The target is a lipoprotein from Bacteroidota, possibly just one domain of it: MKKIASIAVIAIFAVGFTSCKKDYTCTCTWKVGNETKTQASAFGKQKKGDANDACDALETTYKMADPNAKCEL

The starting binder is a 123-residue nanobody: QVQLVESGGGLVQAGGSLRLSCAASGRTDADMTVAWFRQAPGKEREFVAAVVPRGLLDYADSVKGRFTISRDNAKNTVFLQMNSLKPEDTAVYYCAAHVYVPEEEEDPIEYYWGQGTQVTVSS

Predicted starting complex, target first:
């Protein structure tokens, strides 16, 4: 069945013709006390709209502890 | 309104494990963001982990590889599995959520916190 991975090259998708998903990373910056933190969250392959929504949700989450938190794709 | 209730805290020795639960009730959404924060004595509340829409996950660097967040939508419950616990993990752990409410023109995002559950890791 390893097997099936090689068949997928033939049967299921032509790379670059059917995919509208890309790897996205949401990078967030916030403060804990006087310390500035930066963290990158790898979302993997997503539609841009879904990645934006997830990154906005992360920003809203971090703002629960630091109202100045920012997250960007 | 959403109500969040944490459970599963306690005293554990370093290297041990605990599993926290956050049960949500009220006007919940299967895709709502649920997060864990923690606050140690004399420190500010800090982010631990979140599950965001589309089931995407985020972890603070300090807990990556040791903590796992997961969601059981059938029970409206989010879990935090905490392994390889260290004394530095000692804190009150809070479940948090936010919900987008488009009919609320002034503030369309509602924020919710649980009561917190104590985790104490002895050396």
């Amino acid at each position: 069945m390893k097997k099936i991975a090689s068949i997928a090259v033939i049967a299921i998708f032509a790379v670059g013709f059917t995919s509208c998903k890309k790897d996205y990373t949401c990078t967030c910056t916030w403060k804990v006390g006087n310390e500035t933190k930066t963290q990158a969250s790898a979302f993997g392959k997503q539609k841009k709209g879904d990645a934006n929504d997830a990154c906005d949700a992360l920003e809203t989450t971090y703002k629960m502890a630091d109202p100045n938190a920012k997250c960007e794709l | 309104q959403v109500q969040l209730v944490e459970s599963g805290g306690g005293l554990v020795q370093a290297g041990g494990s605990l599993r926290l639960s956050c049960a949500a009730s009220g006007r919940t959404d299967a895709d709502m963001t649920v997060a864990w924060f923690r606050q140690a004595p004399g420190k500010e509340r800090e982010f631990v982990a979140a599950v965001v829409p589309r089931g995407l996950l985020d972890y603070a660097d300090s807990v990556k590889g040791r903590f796992t967040i997961s969601r059981d939508n059938a029970k409206n419950t989010v879990f935090l599995q905490m392994n390889s616990l260290k004394p530095e993990d000692t804190a009150v752990y809070y479940c948090a959520a936010h919900v987008y409410v488009p009919e609320e023109e002034e503030d369309p995002i509602e924020y919710y916190w649980g009561q917190g559950t104590q985790v104490t890791v002895s050396s």

The site combines a helical stretch of the target, from D50 to A65, with neighboring strand residues including Q39, S41, F43 and Q46. The nanobody meets it with CDR2, CDR3 and part of its framework. Numbering runs sequentially along each chain rather than following an antibody scheme.

All structures and binding effects here are predicted, and none has been measured. Each variant makes one swap in the template, meaning the best design so far.

## Variant 1: A97W

Binder A97, in CDR3, only grazes target M64. What happens when it becomes tryptophan?

Prediction: The swap is strongly deleterious. W97 makes no more of M64 than alanine does. The contacts don't explain the drop, though the bulky ring may crowd the nanobody's own structure.

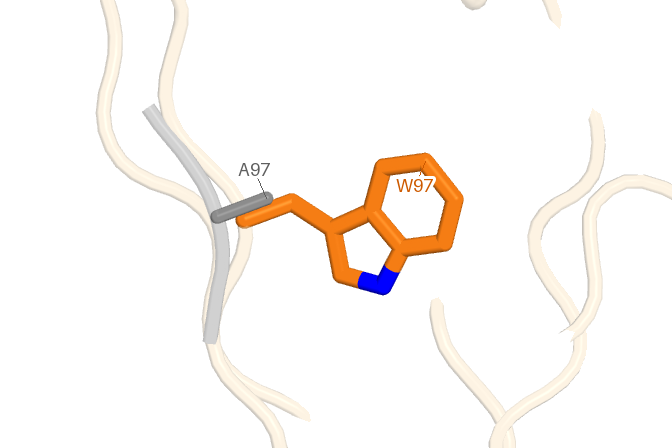
A97W, with no target residue close enough to draw; in close-ups the old side chain is gray, the new one orange and target residues blue. Throughout, dashed lines are the polar contacts of just the one model drawn; the text follows the consensus of the predictions, so the two can differ.

## Variant 2: L56R

In CDR2, binder L56 rests against target F43 and Q46. How does arginine fare there?

Prediction: It comes out far behind. R56 keeps the F43 contact, leaves Q46 and hydrogen-bonds to the backbone of target A42 and F43. Those bonds probably fail to repay the cost of drawing a charged group out of water.

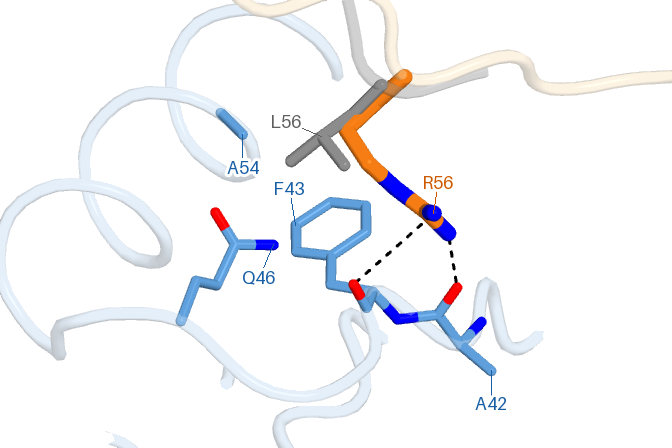
L56R with target A42, F43, Q46 and A54.

## Variant 3: V52P

Binder V52, also in CDR2, sits on the target helix at A54, A57 and L58. What does proline do?

Prediction: Binding is predicted to diminish sharply. P52 has no stable contact with the target. Binder P53 also loses target A57, and binder R54 loses its packing and salt bridge with D50. A second consecutive proline likely reshapes the loop.

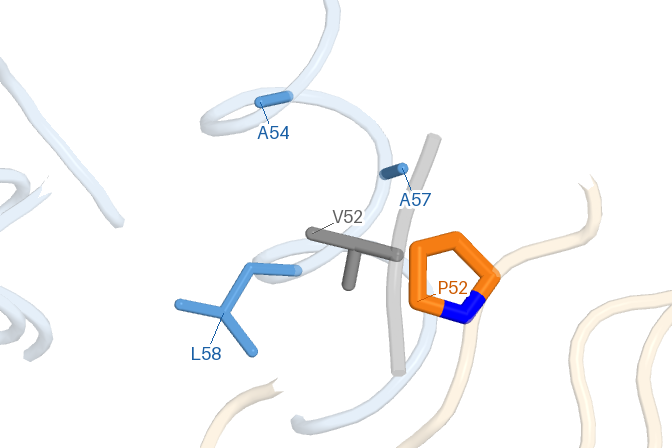
V52P with target A54, A57 and L58.

## Variant 4: V52L

What if the same valine, on target A54, A57 and L58, grows into leucine?

Prediction: Leucine outperforms valine in silico, and V52L joins the template. L52 keeps those partners and reaches target F43, while binder F47 gains contact with L58. Binder D58 gives up hydrogen bonds to target Q39 and Y62, but fuller hydrophobic packing between helix and strand seems to outweigh that.

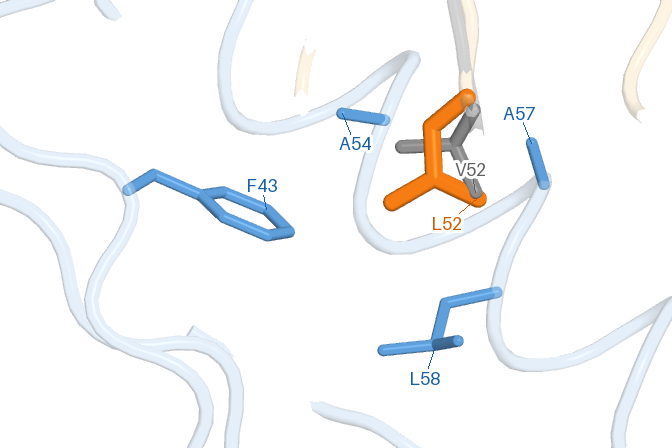
V52L with target F43, A54, A57 and L58.

## Variant 5: L56V

In the new template, binder L56 touches target F43, Q46 and A54. How does the shorter valine compare?

Prediction: The change is neutral, so leucine stays. V56 holds F43 and A54 but lets go of Q46, suggesting that this last contact is dispensable.

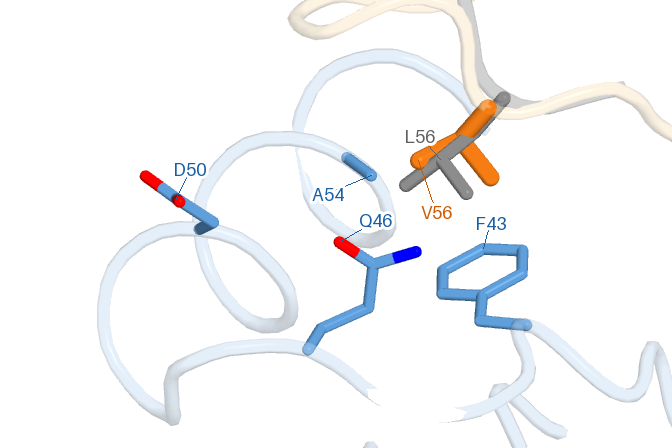
L56V with target F43, Q46, D50 and A54.

## Variant 6: L57M

Binder L57, in CDR2, just brushes target F43. Does methionine make a difference?

Prediction: It comes out level with the template and is not kept. M57 finds no lasting partner on the target, so this side chain probably contributes little.

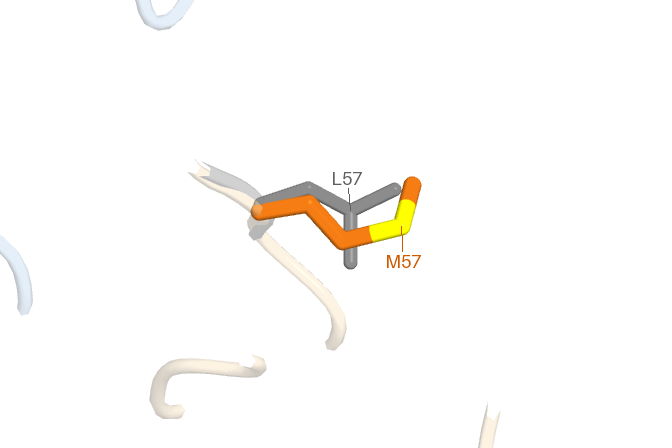
L57M, with no target residue near enough to show.

## Variant 7: A35S

In CDR1, binder A35 lies at the fringe of target T61. What does adding a hydroxyl do?

Prediction: Serine is neither superior nor inferior by the score, and alanine remains. S35 still only skims T61. Nearby, binder H98 loses its hydrogen bonds to target A57 and T61 and its packing on T61, which hints that these are not essential.

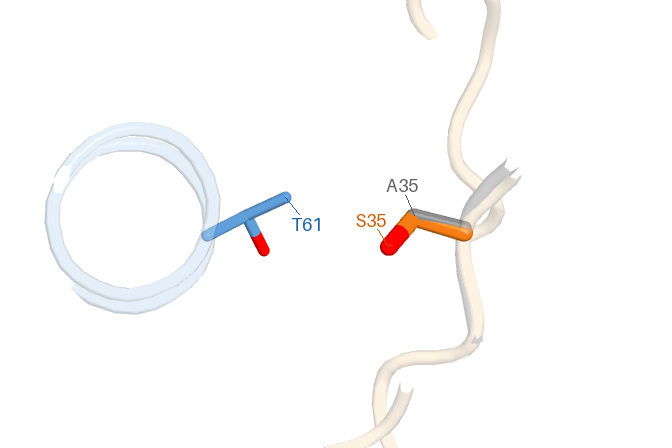
A35S beside target T61.

## Variant 8: H98N

Binder H98, in CDR3, lies against target A57, T60 and T61, hydrogen-bonding to T61 and the A57 backbone. Can asparagine stand in?

Prediction: Asparagine underperforms in silico. N98 retains the T60 contact and the T61 hydrogen bond, but loses A57 entirely and no longer packs against T61. The small amide probably covers the helix less well than a ring.

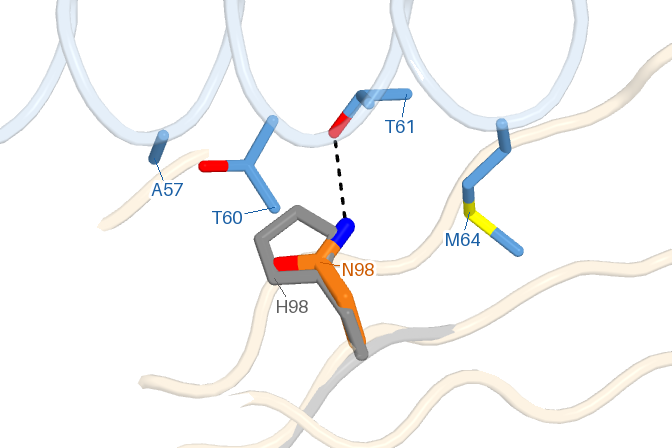
H98N with target A57, T60, T61 and M64.

## Variant 9: L56R

With L52 in place, binder L56 contacts target F43, Q46 and A54. How does arginine do in this setting?

Prediction: It is deleterious, though less severely than before. R56 touches F43 and hydrogen-bonds to its backbone, but leaves Q46 and A54. Since valine manages without Q46, the likelier problem is a charge replacing nonpolar packing.

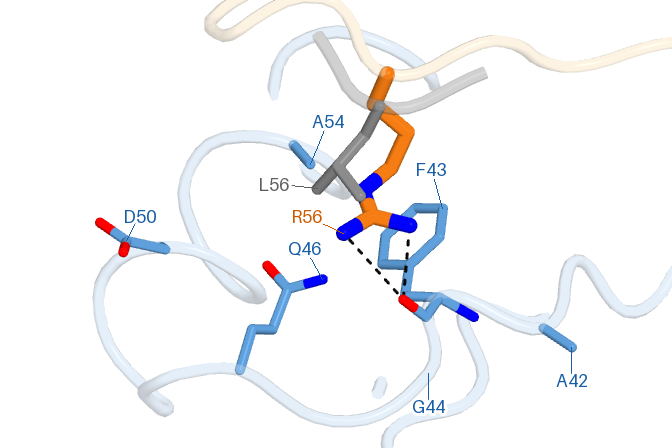
L56R with target A42, F43, G44, Q46, D50 and A54.

## Variant 10: H98Q

Glutamine reaches farther than asparagine. Can it replace binder H98 on target A57, T60 and T61?

Prediction: This variant is far inferior by the score. Q98 preserves both hydrogen bonds and the T60 contact, yet stops packing against A57 and T61. Binder F47 also loses target L58, and binder I109 loses T60. Hydrogen bonds alone apparently cannot substitute for the ring's fit.

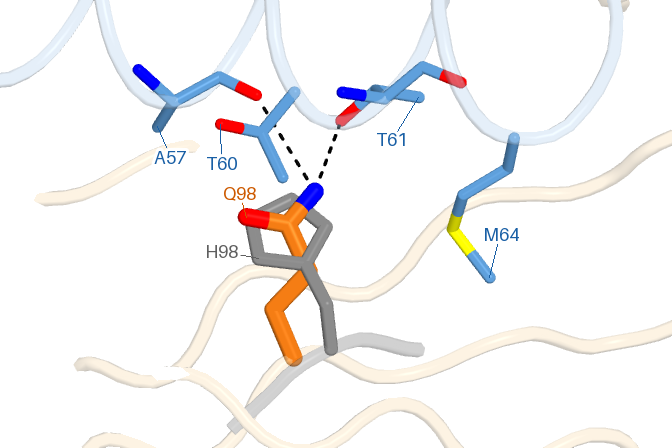
H98Q with target A57, T60, T61 and M64.

## Variant 11: Y111F

Binder Y111, in CDR3, leans on target T60 and M64. Does its hydroxyl matter?

Prediction: Removing it is neutral, and the template keeps tyrosine. F111 touches the same residues, so the ring presumably does the work.

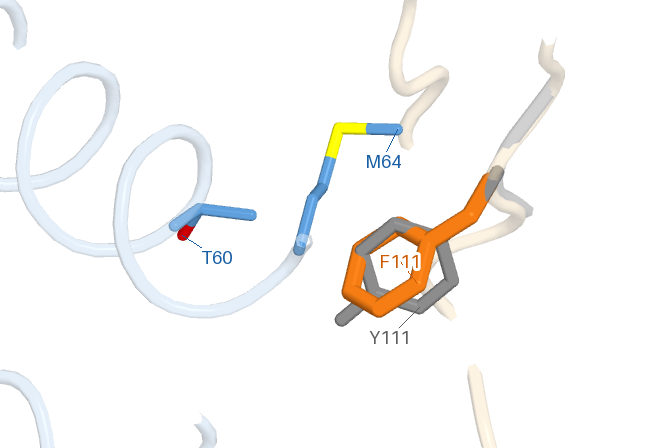
Y111F with target T60 and M64.

## Variant 12: L56F

What if binder L56, against target F43, Q46 and A54, becomes aromatic?

Prediction: Phenylalanine ties with leucine and is not adopted. F56 adds target D50 to those contacts, and binder D58 regains its hydrogen bond to Y62. However, binder F47 loses target L58 and binder L52 loses A54, so gains and losses may cancel.

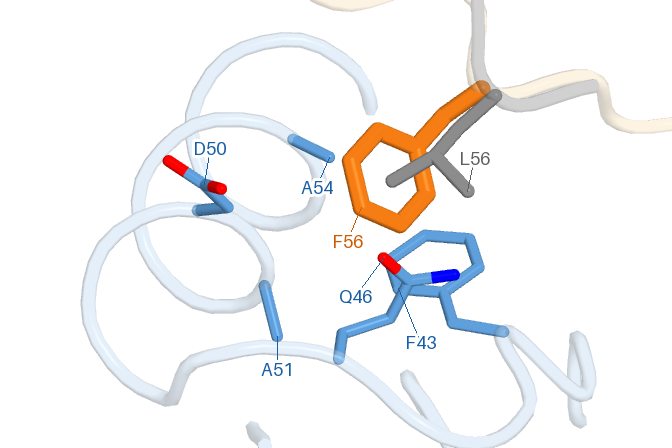
L56F with target F43, Q46, D50, A51 and A54.

## Variant 13: L57R

Binder L57 has only a glancing contact with target F43. What does a positive charge do here?

Prediction: Modelled binding is about unchanged, and leucine stays. Like methionine, R57 makes no consistent target contact. Its charge can probably remain in water, unlike an arginine at binder position 56.

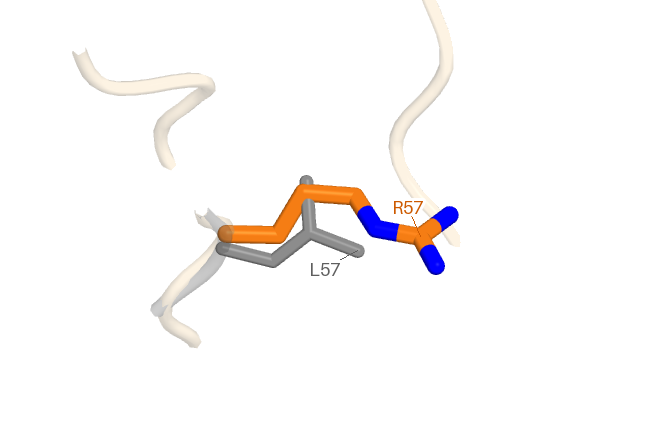
L57R, with no target residue within drawing range.

## Variant 14: D58V

Binder D58, in CDR2, hydrogen-bonds to target S41 and touches target L58. What comes of trading it for valine?

Prediction: The swap is predicted to boost binding, and the template now carries V52L + D58V. V58 packs against both S41 and L58. Binder E44 gains packing on target G33, while binder F47 loses L58. Aspartate had already lost its bonds to Q39 and Y62, so replacing a poorly satisfied charge beside a leucine plausibly helps.

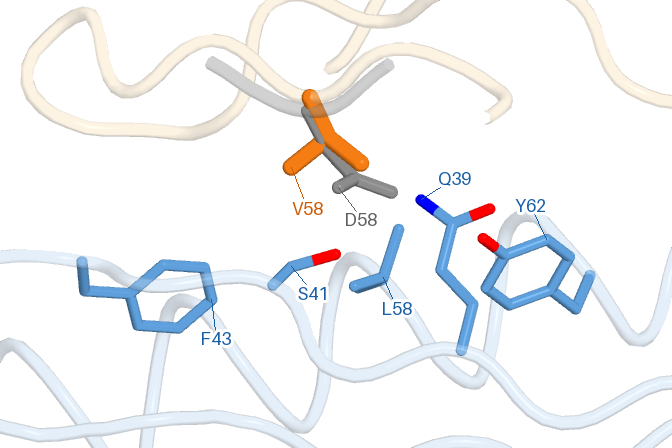
D58V with target Q39, S41, F43, L58 and Y62.

## Variant 15: H98W

Binder H98 still covers target A57, T60 and T61. How does a larger ring fare?

Prediction: Tryptophan comes out even, so histidine stays. W98 packs on A57 and T60 and hydrogen-bonds to T61. It gives up T61 packing and the A57 backbone bond, and binder Y111 loses T60. Both rings pack on A57 whereas neither amide does, which may be what separates them.

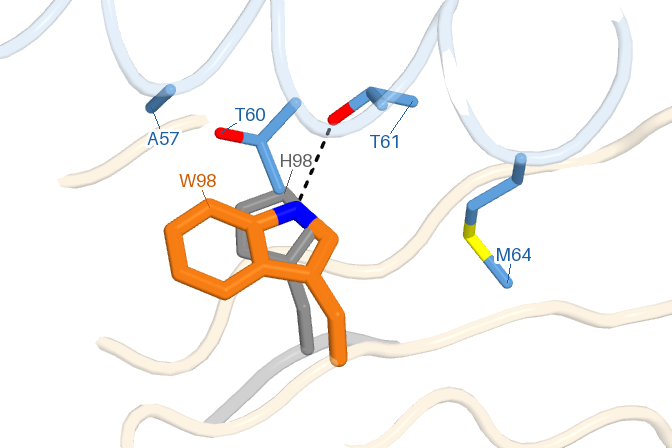
H98W with target A57, T60, T61 and M64.

## Variant 16: Y100R

Binder Y100, in CDR3, has no persistent contact with the target. Does arginine change anything?

Prediction: The effect is neutral, and the swap is left out. R100 finds no steady partner either, consistent with a position outside the interface.

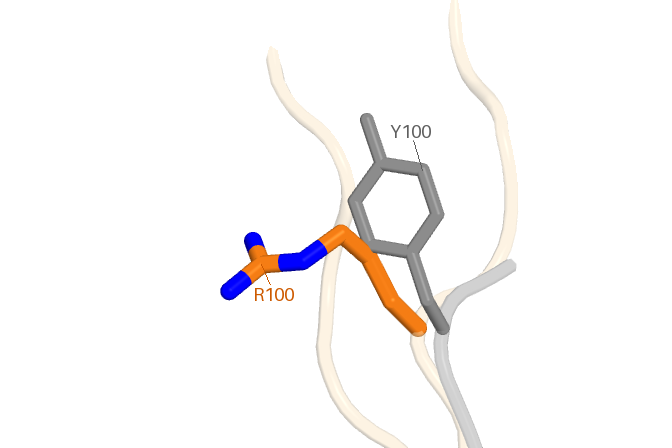
Y100R, with no target residue close enough to appear.

## What this target wants

The best design, V52L + D58V, comes out ahead of the start in the prediction and has a confidently modelled interface: QVQLVESGGGLVQAGGSLRLSCAASGRTDADMTVAWFRQAPGKEREFVAAVLPRGLLVYADSVKGRFTISRDNAKNTVFLQMNSLKPEDTAVYYCAAHVYVPEEEEDPIEYYWGQGTQVTVSS

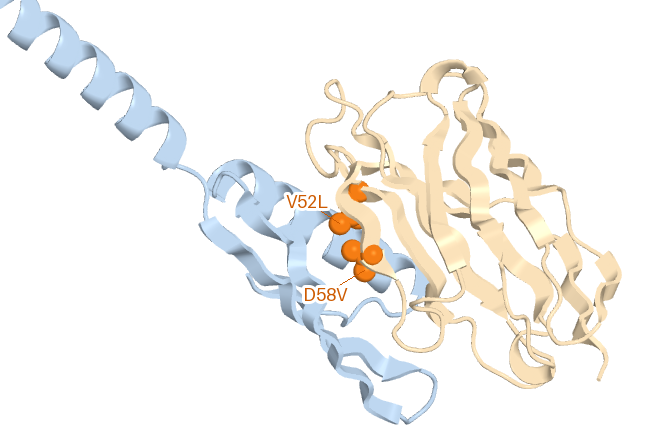
The final complex, with the target pale blue, the binder pale orange and the side chains changed from the start as orange spheres.

The predictions favor nonpolar CDR2 side chains where the target's helix meets its strand. That means leucine at binder 52, spanning target F43, A54, A57 and L58, and valine at binder 58, against target S41 and L58. Binder 56 accepts leucine, valine or phenylalanine beside F43.

Along the helix, they favor a ring at binder 98, either histidine or tryptophan. Tyrosine and phenylalanine serve equally at binder 111, over target T60 and M64. Binder positions 35, 57 and 100 tolerate the swaps tried, without gain.

Other contacts persist in the models but go untested. Binder F37 and F47 cover target T61, binder A96 and W113 meet M64, binder R54 forms a salt bridge with D50, and the backbone of binder Y59 and D61 hydrogen-bonds to Q39.

The swaps to avoid in the binder are proline at 52, arginine at 56, tryptophan at 97, and asparagine or glutamine at 98. Overall, close packing counts for more in these predictions than additional hydrogen bonds.